Q: The target is a thioesterase family protein from Geomonas sp.

Target sequence: LSVADMHNAGIIFPVVSIHINYRAPARLDDLLEVETTIVEVRNSAFVAGQRVIRKEDGKLLVEAKVTLACVGEGMKARRLPPELKDLLTSELPTTW

Starting antibody Fv, each chain numbered sequentially: VH: EVQLQESGPSLVKPSQTLSLTCSVTGDPNTRKERSWIRKFPGNKLEYMGYIEYNGDTYYHPSLKSRISITRDTSKNQYYLQLNSVTTEDTATYYCARSSGDYWGQGTSVTVSS VL: DIVLTQSPATLSVTPGDSVSLSCRASQSVEGDLHWYQQKSHESPRLLIKYASTLVSGIPSRFSGSGSGTDFTLSINSVETEDFGMYFCQQLYSEPYTFGGGTKLEIK

Predicted structure:
């Protein structure tokens, strides 16, 4: 499933909410790593977890939960295409 | 290597419940969405419904009062029940991954006295 | 419901001909339109996904085009193994629907 396939399916993913916690400040010239995970998959949206970590010491600087809605023409909600939904659910935590 | 196989009766009497099983092999991931589709005589295809990875279902509105799609994730099996069948339910029934890349072979069901 | 109208209903061709099959939607499905082949006594086989993406393992003589309401499946240089039914399907809006099909037969 490619970006072109998602565009052809007629979908875009606006962010509809962010819950963010600032745990520690970054310093000038810190090398940062952004980890993204899939936290939840709904029929018409999904939730990504993002963590910003300083590479030097592994310190968690920022954590966030970002909800992205699946919308089509006219900014109307639509369900995740099945192929994309299967891809996202394959990334859910292994507690399954 | 992924295989879906439908099984169930080939003949059902009117007013009875049609029950079909879809057995999945070679695909241990139960997080994938599964669909039931049927093909009527005359080559008309109808999308009947699907079951999501979490067990939530969608049903075609014309069937909603008589259809049930369920699953047993421990057996990697998916089930279709269609209540109160009539001769108009005579069709070949398929299970498929909702993305359309894998279909079962289909099972022919005739509804007749 | 989104109605998909396929034309022609039957298309008779000589091997080596190039052909186009039409699928028209009653309202926009953007690019969420997919093409299947179904030969006698077989299950449907996905050929083209998202209007124009050729599925892995499908011969390159197959291609798809279109967006919105007008879609075309093209077969360049038809081979005898290509005869059978062709269906379009939209996954844009529930209930998901299929077209009525085009029968491709060898003249």
């Amino acid at each position: 499933l490619s970006v072109a396939d998602m565009h052809n399916a007629g979908i875009i993913f606006p962010v509809v909410s962010i819950h963010i916690n600032y745990r520690a400040p970054a310093r000038l010239d810190d090398l940062l790593e952004v980890e993204t995970t899939i936290v939840e998959v709904r029929n018409s949206a999904f939730v990504a977890g993002q963590r910003v970590i300083r590479k030097e010491d592994g310190k968690l600087l920022v954590e966030a939960k970002v909800t992205l809605a699946c919308v089509g023409e006219g900014m109307k909600a639509r369900r995740l295409p099945p192929e994309l939904k299967d891809l996202l659910t394959s990334e859910l935590p292994t507690t399954w | 290597e992924v295989q879906l196989q439908e099984s169930g009766p080939s003949l059902v009497k009117p007013s009875q419940t049609l029950s079909l099983t879809c057995s999945v092999t070679g695909d241990p991931n139960t997080r994938k969405e599964r669909s039931w589709i049927r093909k009527f005589p005359g080559n008309k295809l109808e999308y009947m419904g699907y079951i999501e990875y979490n067990g939530d279902t969608y049903y075609h509105p014309s069937l909603k009062s008589r259809i049930s799609i369920t699953r047993d994730t421990s057996k990697n099996q998916y089930y279709l029940q269609l209540n109160s069948v009539t001769t108009e339910d005579t069709a070949t029934y398929y299970c498929a991954r909702s993305s359309g890349d894998y279909w079962g072979q289909g099972t022919s069901v005739t509804v007749s006295s | 419901d989104i109605v998909l109208t396929q034309s022609p209903a039957t298309l008779s061709v000589t091997p080596g001909d190039s052909v186009s099959l039409s699928c028209r939607a009653s309202q926009s499905v953007e690019g969420d339109l997919h093409w299947y082949q179904q030969k006698s006594h077989e299950s449907p086989r996905l050929l083209i996904k998202y209007a124009s993406t050729l599925v892995s393992g499908i011969p390159s003589r197959f291609s798809g085009s279109g967006s919105g309401t007008d879609f075309t499946l093209s077969i360049n240089s038809v081979e005898t193994e290509d005869f059978g039914m062709y269906f379009c399907q939209q996954l844009y809006s529930e209930p998901y629907t299929f077209g009525g099909g085009t029968k491709l037969e060898i003249k």

A: Every structure and binding outcome here is a computed prediction, not a measurement.

Q: Round one puts tyrosine in place of VH Arg31, asparagine in place of VH Tyr50 and asparagine in place of VL Gly31. Arg31 hydrogen-bonds to target Thr89, Leu92 and Pro93, Tyr50 to target Arg79, and Gly31 to target Asn8. Would binding change?

A: Yes, it is predicted to be far weaker. No reliable pose emerges, so blame cannot be assigned.

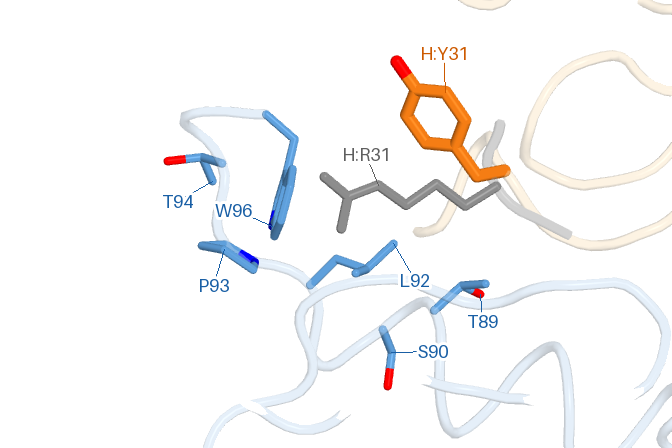
Tyrosine (orange) in place of VH Arg31 (gray), with target Thr89, Leu92 and Trp96 (blue). Throughout, dashed lines are the polar contacts of just the one model drawn; the discussion ignores those that don't recur across predictions.

Q: Next comes tryptophan in place of VL Tyr50, which touches target Leu1, Asp5, Ala9 and Glu83, and isoleucine in place of VL Leu91, which meets target Arg78 and Pro82. Is this a better binder?

A: No, a poorer one in the model. Tryptophan reaches target Pro81 but leaves Leu1. Isoleucine only grazes its partners, perhaps because it branches nearer the backbone.

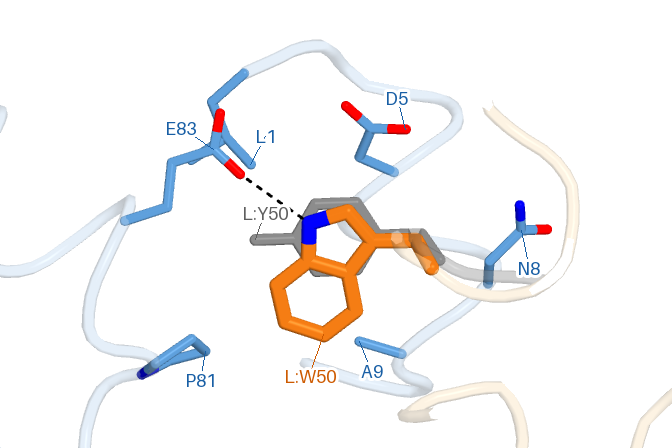
Tryptophan in place of VL Tyr50, with target Asp5, Ala9 and Glu83.

Q: Take lysine in place of VH Arg31, which binds around target Thr89, and proline in place of VL Glu94, which grazes target Arg79. Does affinity drop?

A: No, predicted affinity rises, making this the running best. Lysine finds no stable contact, but proline rests against Arg79, and VL Glu30 gains a salt bridge to target Arg78. Proline may stiffen CDR-L3 usefully, though neither mutation is isolated.

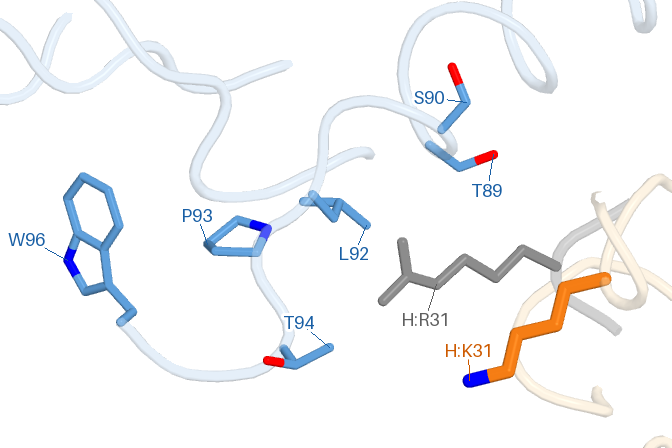
Lysine in place of VH Arg31, with target Thr89, Leu92 and Trp96.

Q: Consider isoleucine in place of VH Glu33, whose backbone bonds to target Asp86, and phenylalanine in place of VL Tyr96, which touches target Pro82. Does that at least equal the running best?

A: Yes, it is predicted to match it, and is not adopted. Both contacts survive, probably because neither needs the polar groups removed.

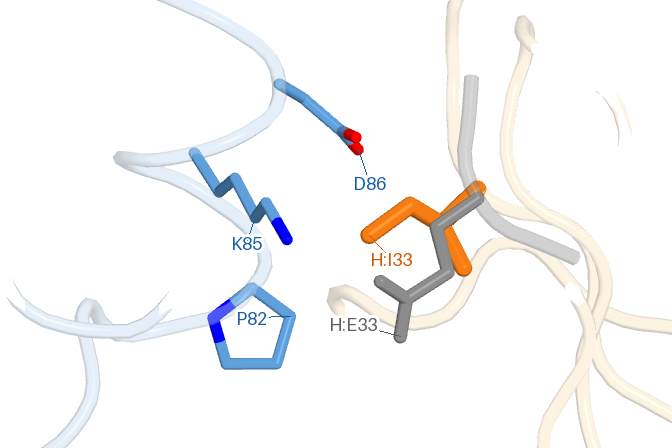
Isoleucine in place of VH Glu33, with target Pro82, Lys85 and Asp86.

Q: Now take asparagine in place of VH Tyr53, valine in place of VL Thr53 and tryptophan in place of VL Tyr92. Tyr53 meets target Val41, Lys85, Thr89 and Leu92, Thr53 bonds to target Asp5 and Asn8, and Tyr92 leans on target Arg78. Would binding differ?

A: Yes, the prediction is much weaker, with no trustworthy pose. Losing Tyr53's broad ring is one plausible cause.

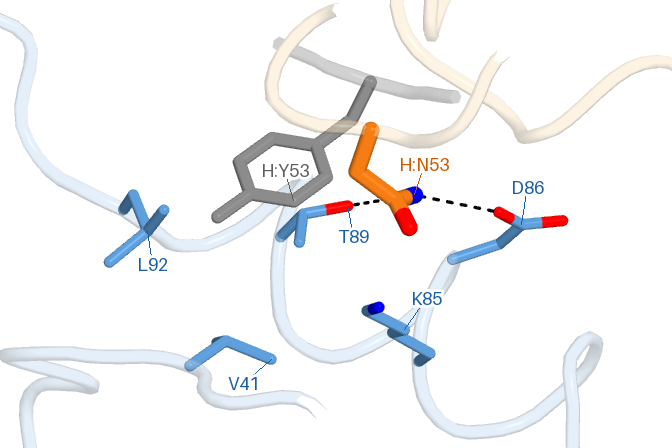
Asparagine in place of VH Tyr53, with target Val41, Thr89 and Leu92.

Q: What about proline in place of VL Ser52, which bonds to target Asn8, and threonine in place of VL Pro94, which rests on target Arg79? Is that better?

A: No, it is computed to be far poorer. Proline touches Asn8 without the hydrogen bond, and threonine lets go of Arg79. Either loss could matter.

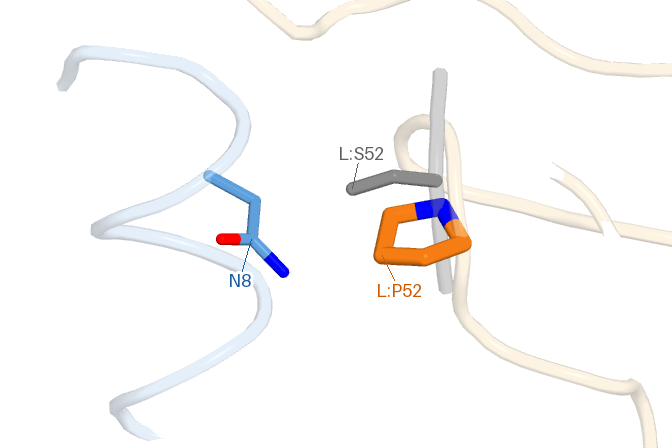
Proline in place of VL Ser52, with target Asn8.

Q: Try proline in place of VH Glu52, salt-bridged to target Lys85, and tyrosine in place of VL Glu30, which meets target Gly72, Glu73 and Arg78. Is affinity reduced?

A: Yes, modelled affinity falls. Proline hardly reaches Lys85. Tyrosine removes a like-charge pairing with Glu73 but forfeits the Arg78 salt bridge, possibly a poor trade.

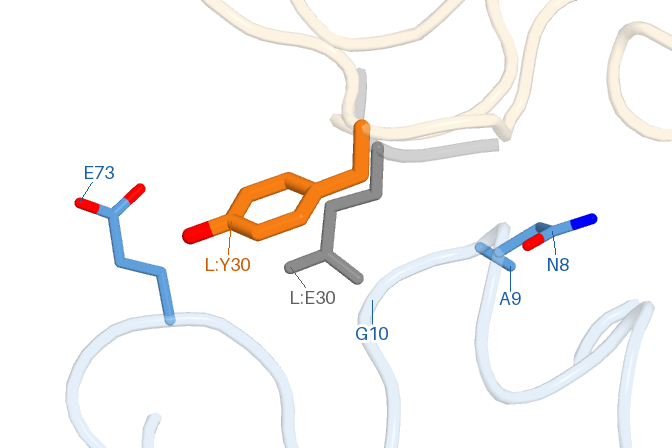
Tyrosine in place of VL Glu30, with target Gly10 and Glu73, the old binder overlaid on the new pose.

Q: Suppose leucine goes in place of VL Tyr50, which touches target Leu1, Asp5, Pro81 and Glu83, and histidine in place of VL Tyr92, beside target Arg78. Does that hold level?

A: No, it is predicted to fall short. Leucine touches only target Ala9, and histidine has no lasting contact. Both seem to cover less surface than tyrosine.

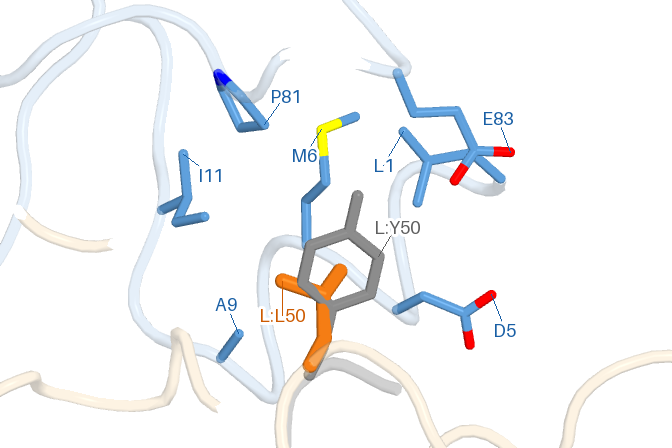
Leucine in place of VL Tyr50, with target Leu1, Ala9 and Pro81.

Q: Would glutamate in place of VL Tyr92, against target Arg78, and isoleucine in place of VL Tyr96, against target Pro82, alter binding?

A: Yes, predicted binding is far weaker. Glutamate forms a salt bridge with Arg78, but VL Glu30 loses its own, and isoleucine leaves Pro82. The new charge pair apparently cannot replace the rings.

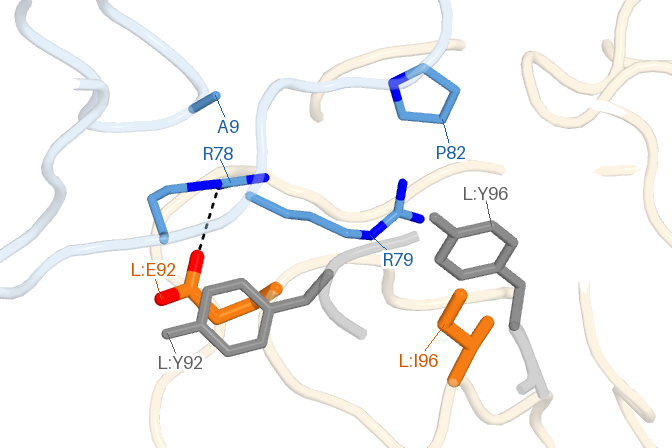
Glutamate in place of VL Tyr92 and isoleucine in place of VL Tyr96, with target Arg78 and Pro82.

Q: Next is aspartate in place of VH Glu52, paired with target Lys85, and threonine in place of VH Ser98, which touches target Pro82. Is this the better binder?

A: Yes, by prediction, and it becomes the running best. The shorter aspartate scarcely reaches Lys85, but VH Glu33 takes up that salt bridge. Threonine keeps the Pro82 contact, where its extra methyl may help.

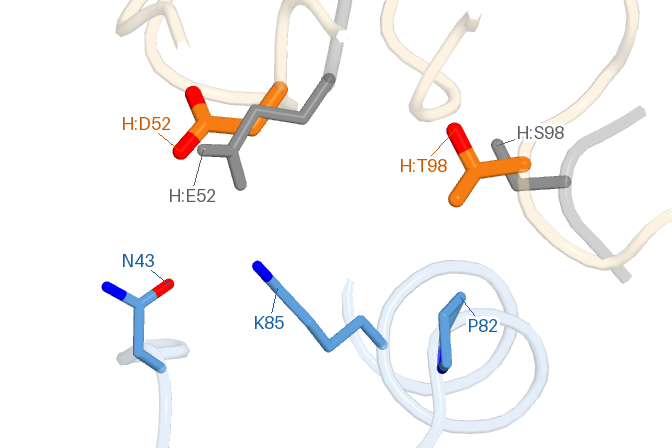
Aspartate in place of VH Glu52 and threonine in place of VH Ser98, with target Lys85 and Pro82.

Q: Does affinity suffer with valine in place of VH Pro28, which has no regular target contact, and tryptophan in place of VL Ser93, which brushes target Arg79?

A: No, computed affinity is steady, and the running best stands. Valine makes no firm contact, and tryptophan settles against Arg79 without evident benefit.

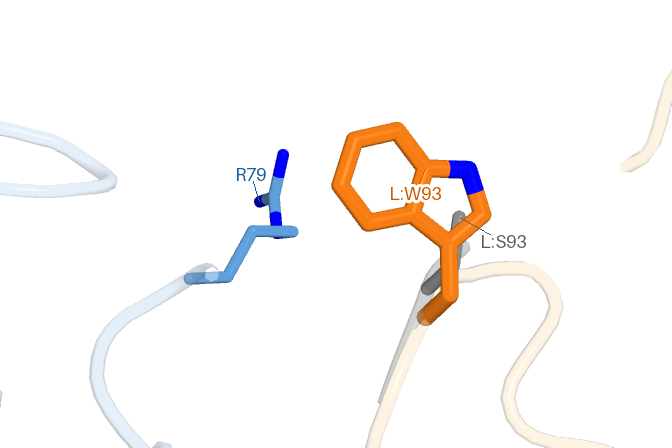
Tryptophan in place of VL Ser93, with target Arg79.

Q: Consider methionine in place of VL Leu91, against target Pro82, and valine in place of VL Tyr92, against target Arg78. Is that at least as good?

A: Yes, it is modelled as equal, though not kept. Both contacts persist, and methionine's backbone bonds to Arg78. Position 92 may need nonpolar contact more than a ring.

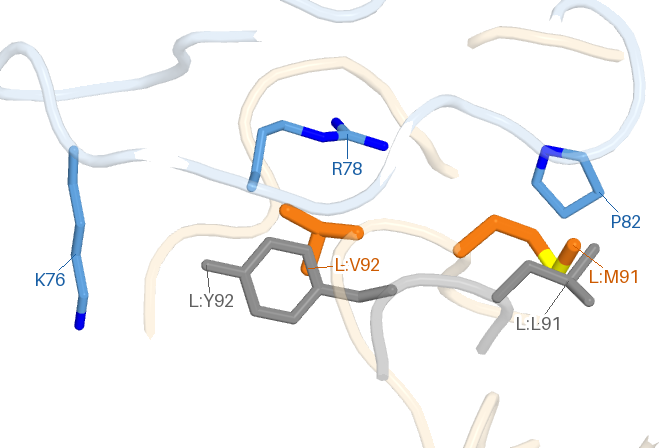
Methionine in place of VL Leu91 and valine in place of VL Tyr92, with target Arg78 and Pro82.

Q: Would arginine in place of VH Tyr50, which bonds to target Arg79, and proline in place of VL Leu91, beside target Pro82, make a difference?

A: Yes, far weaker binding is expected, and the pose is uncertain. Arginine might repel Arg79, or proline might distort CDR-L3.

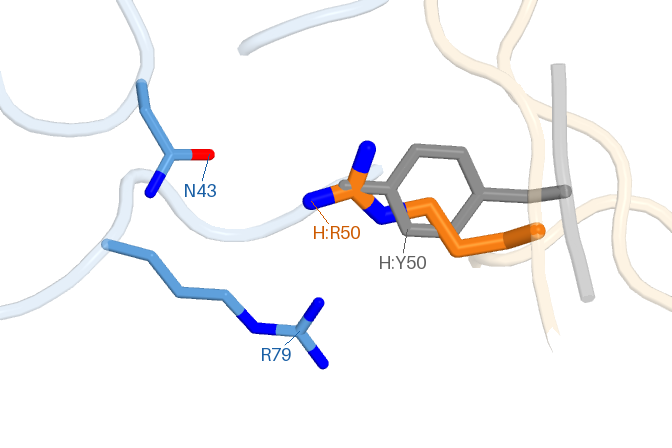
Arginine in place of VH Tyr50, with target Asn43 and Arg79.

Q: Is the binder better with methionine in place of VH Ser99, which touches target Glu83, and glutamine in place of VL Tyr92, against target Arg78?

A: No, it is predicted to be much poorer. Methionine still meets Glu83 and glutamine hydrogen-bonds to Arg78, but salt bridges from VL Glu30 to Arg78 and VH Glu33 to target Lys85 disappear. A polar residue at 92 again looks unhelpful, though never tried alone.

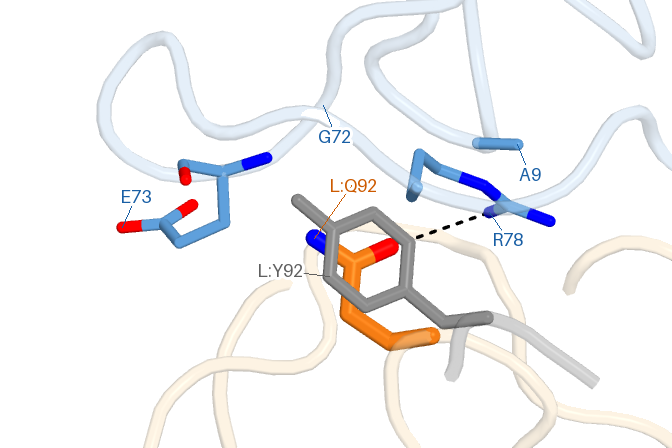
Glutamine in place of VL Tyr92, with target Glu73 and Arg78, the old binder overlaid on the new pose.

Q: Take tryptophan in place of VH Arg34, isoleucine in place of VL Gly31 and phenylalanine in place of VL Tyr50. Arg34 has no settled target contact, Gly31 skims target Ala9, and Tyr50 touches target Leu1 and Pro81 and bonds to Glu83. Does affinity decrease?

A: No, predicted affinity increases, and this becomes the running best. Isoleucine sits against Ala9, and phenylalanine keeps tyrosine's neighbors without the hydrogen bond. Tryptophan makes no consistent target contact. Fuller nonpolar contact may explain the gain, but the mutations cannot be separated.

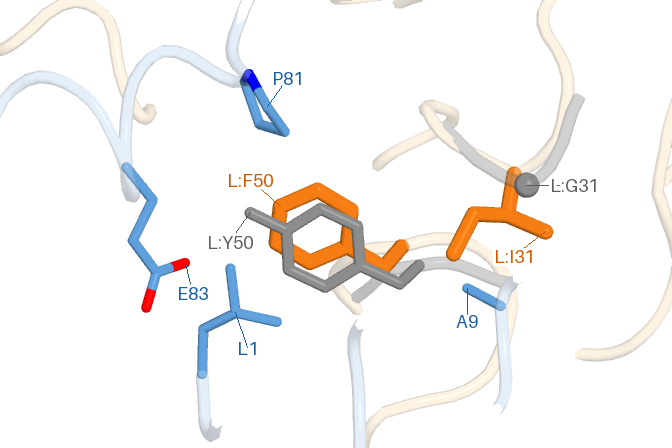
Phenylalanine in place of VL Tyr50 and isoleucine in place of VL Gly31, with target Leu1, Ala9 and Pro81.

Q: Which design is best overall?

A: That one, predicted to bind far better than the start. It carries VH Lys31, Trp34, Asp52 and Thr98, and VL Ile31, Phe50 and Pro94.

Final sequence: VH: EVQLQESGPSLVKPSQTLSLTCSVTGDPNTKKEWSWIRKFPGNKLEYMGYIDYNGDTYYHPSLKSRISITRDTSKNQYYLQLNSVTTEDTATYYCARTSGDYWGQGTSVTVSS VL: DIVLTQSPATLSVTPGDSVSLSCRASQSVEIDLHWYQQKSHESPRLLIKFASTLVSGIPSRFSGSGSGTDFTLSINSVETEDFGMYFCQQLYSPPYTFGGGTKLEIK

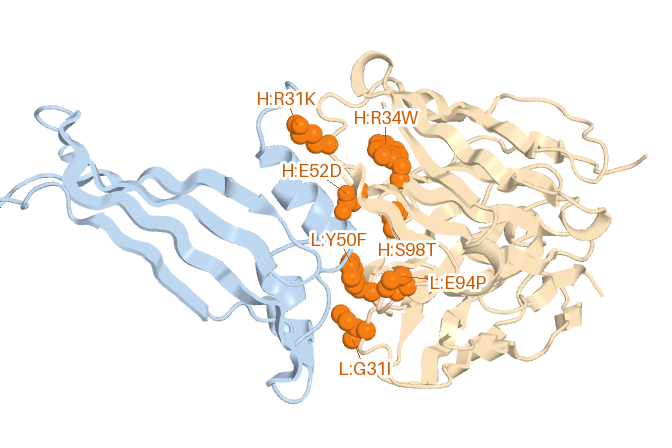
The final complex, target pale blue and binder pale orange, with changed side chains as orange spheres.

Q: What does this target want from a binder?

A: The predictions favor acids facing its basic residues: VL Glu30 and Asp32 at Arg78, and VH Glu33 at Lys85, although that last one is replaceable. VL Lys49 answers target Glu83, and VH Tyr50 hydrogen-bonds to target Arg79.

They also favor nonpolar contact: VL Ile31 on target Ala9, VL Phe50 across target Leu1 and Pro81, and VL Pro94 against target Arg79. Target Pro82 suits VH Thr98, leucine or methionine at VL 91, and a ring at VL 96. VH Tyr53 and Lys31 cover the region around target Thr89 and Leu92.

Designs fare worse with tryptophan or leucine at VL 50, with anything tried at VL 92 except tyrosine or valine, and with proline at VH 52, VL 52 or VL 91. These mutations all come in combinations, so each warning is an inference.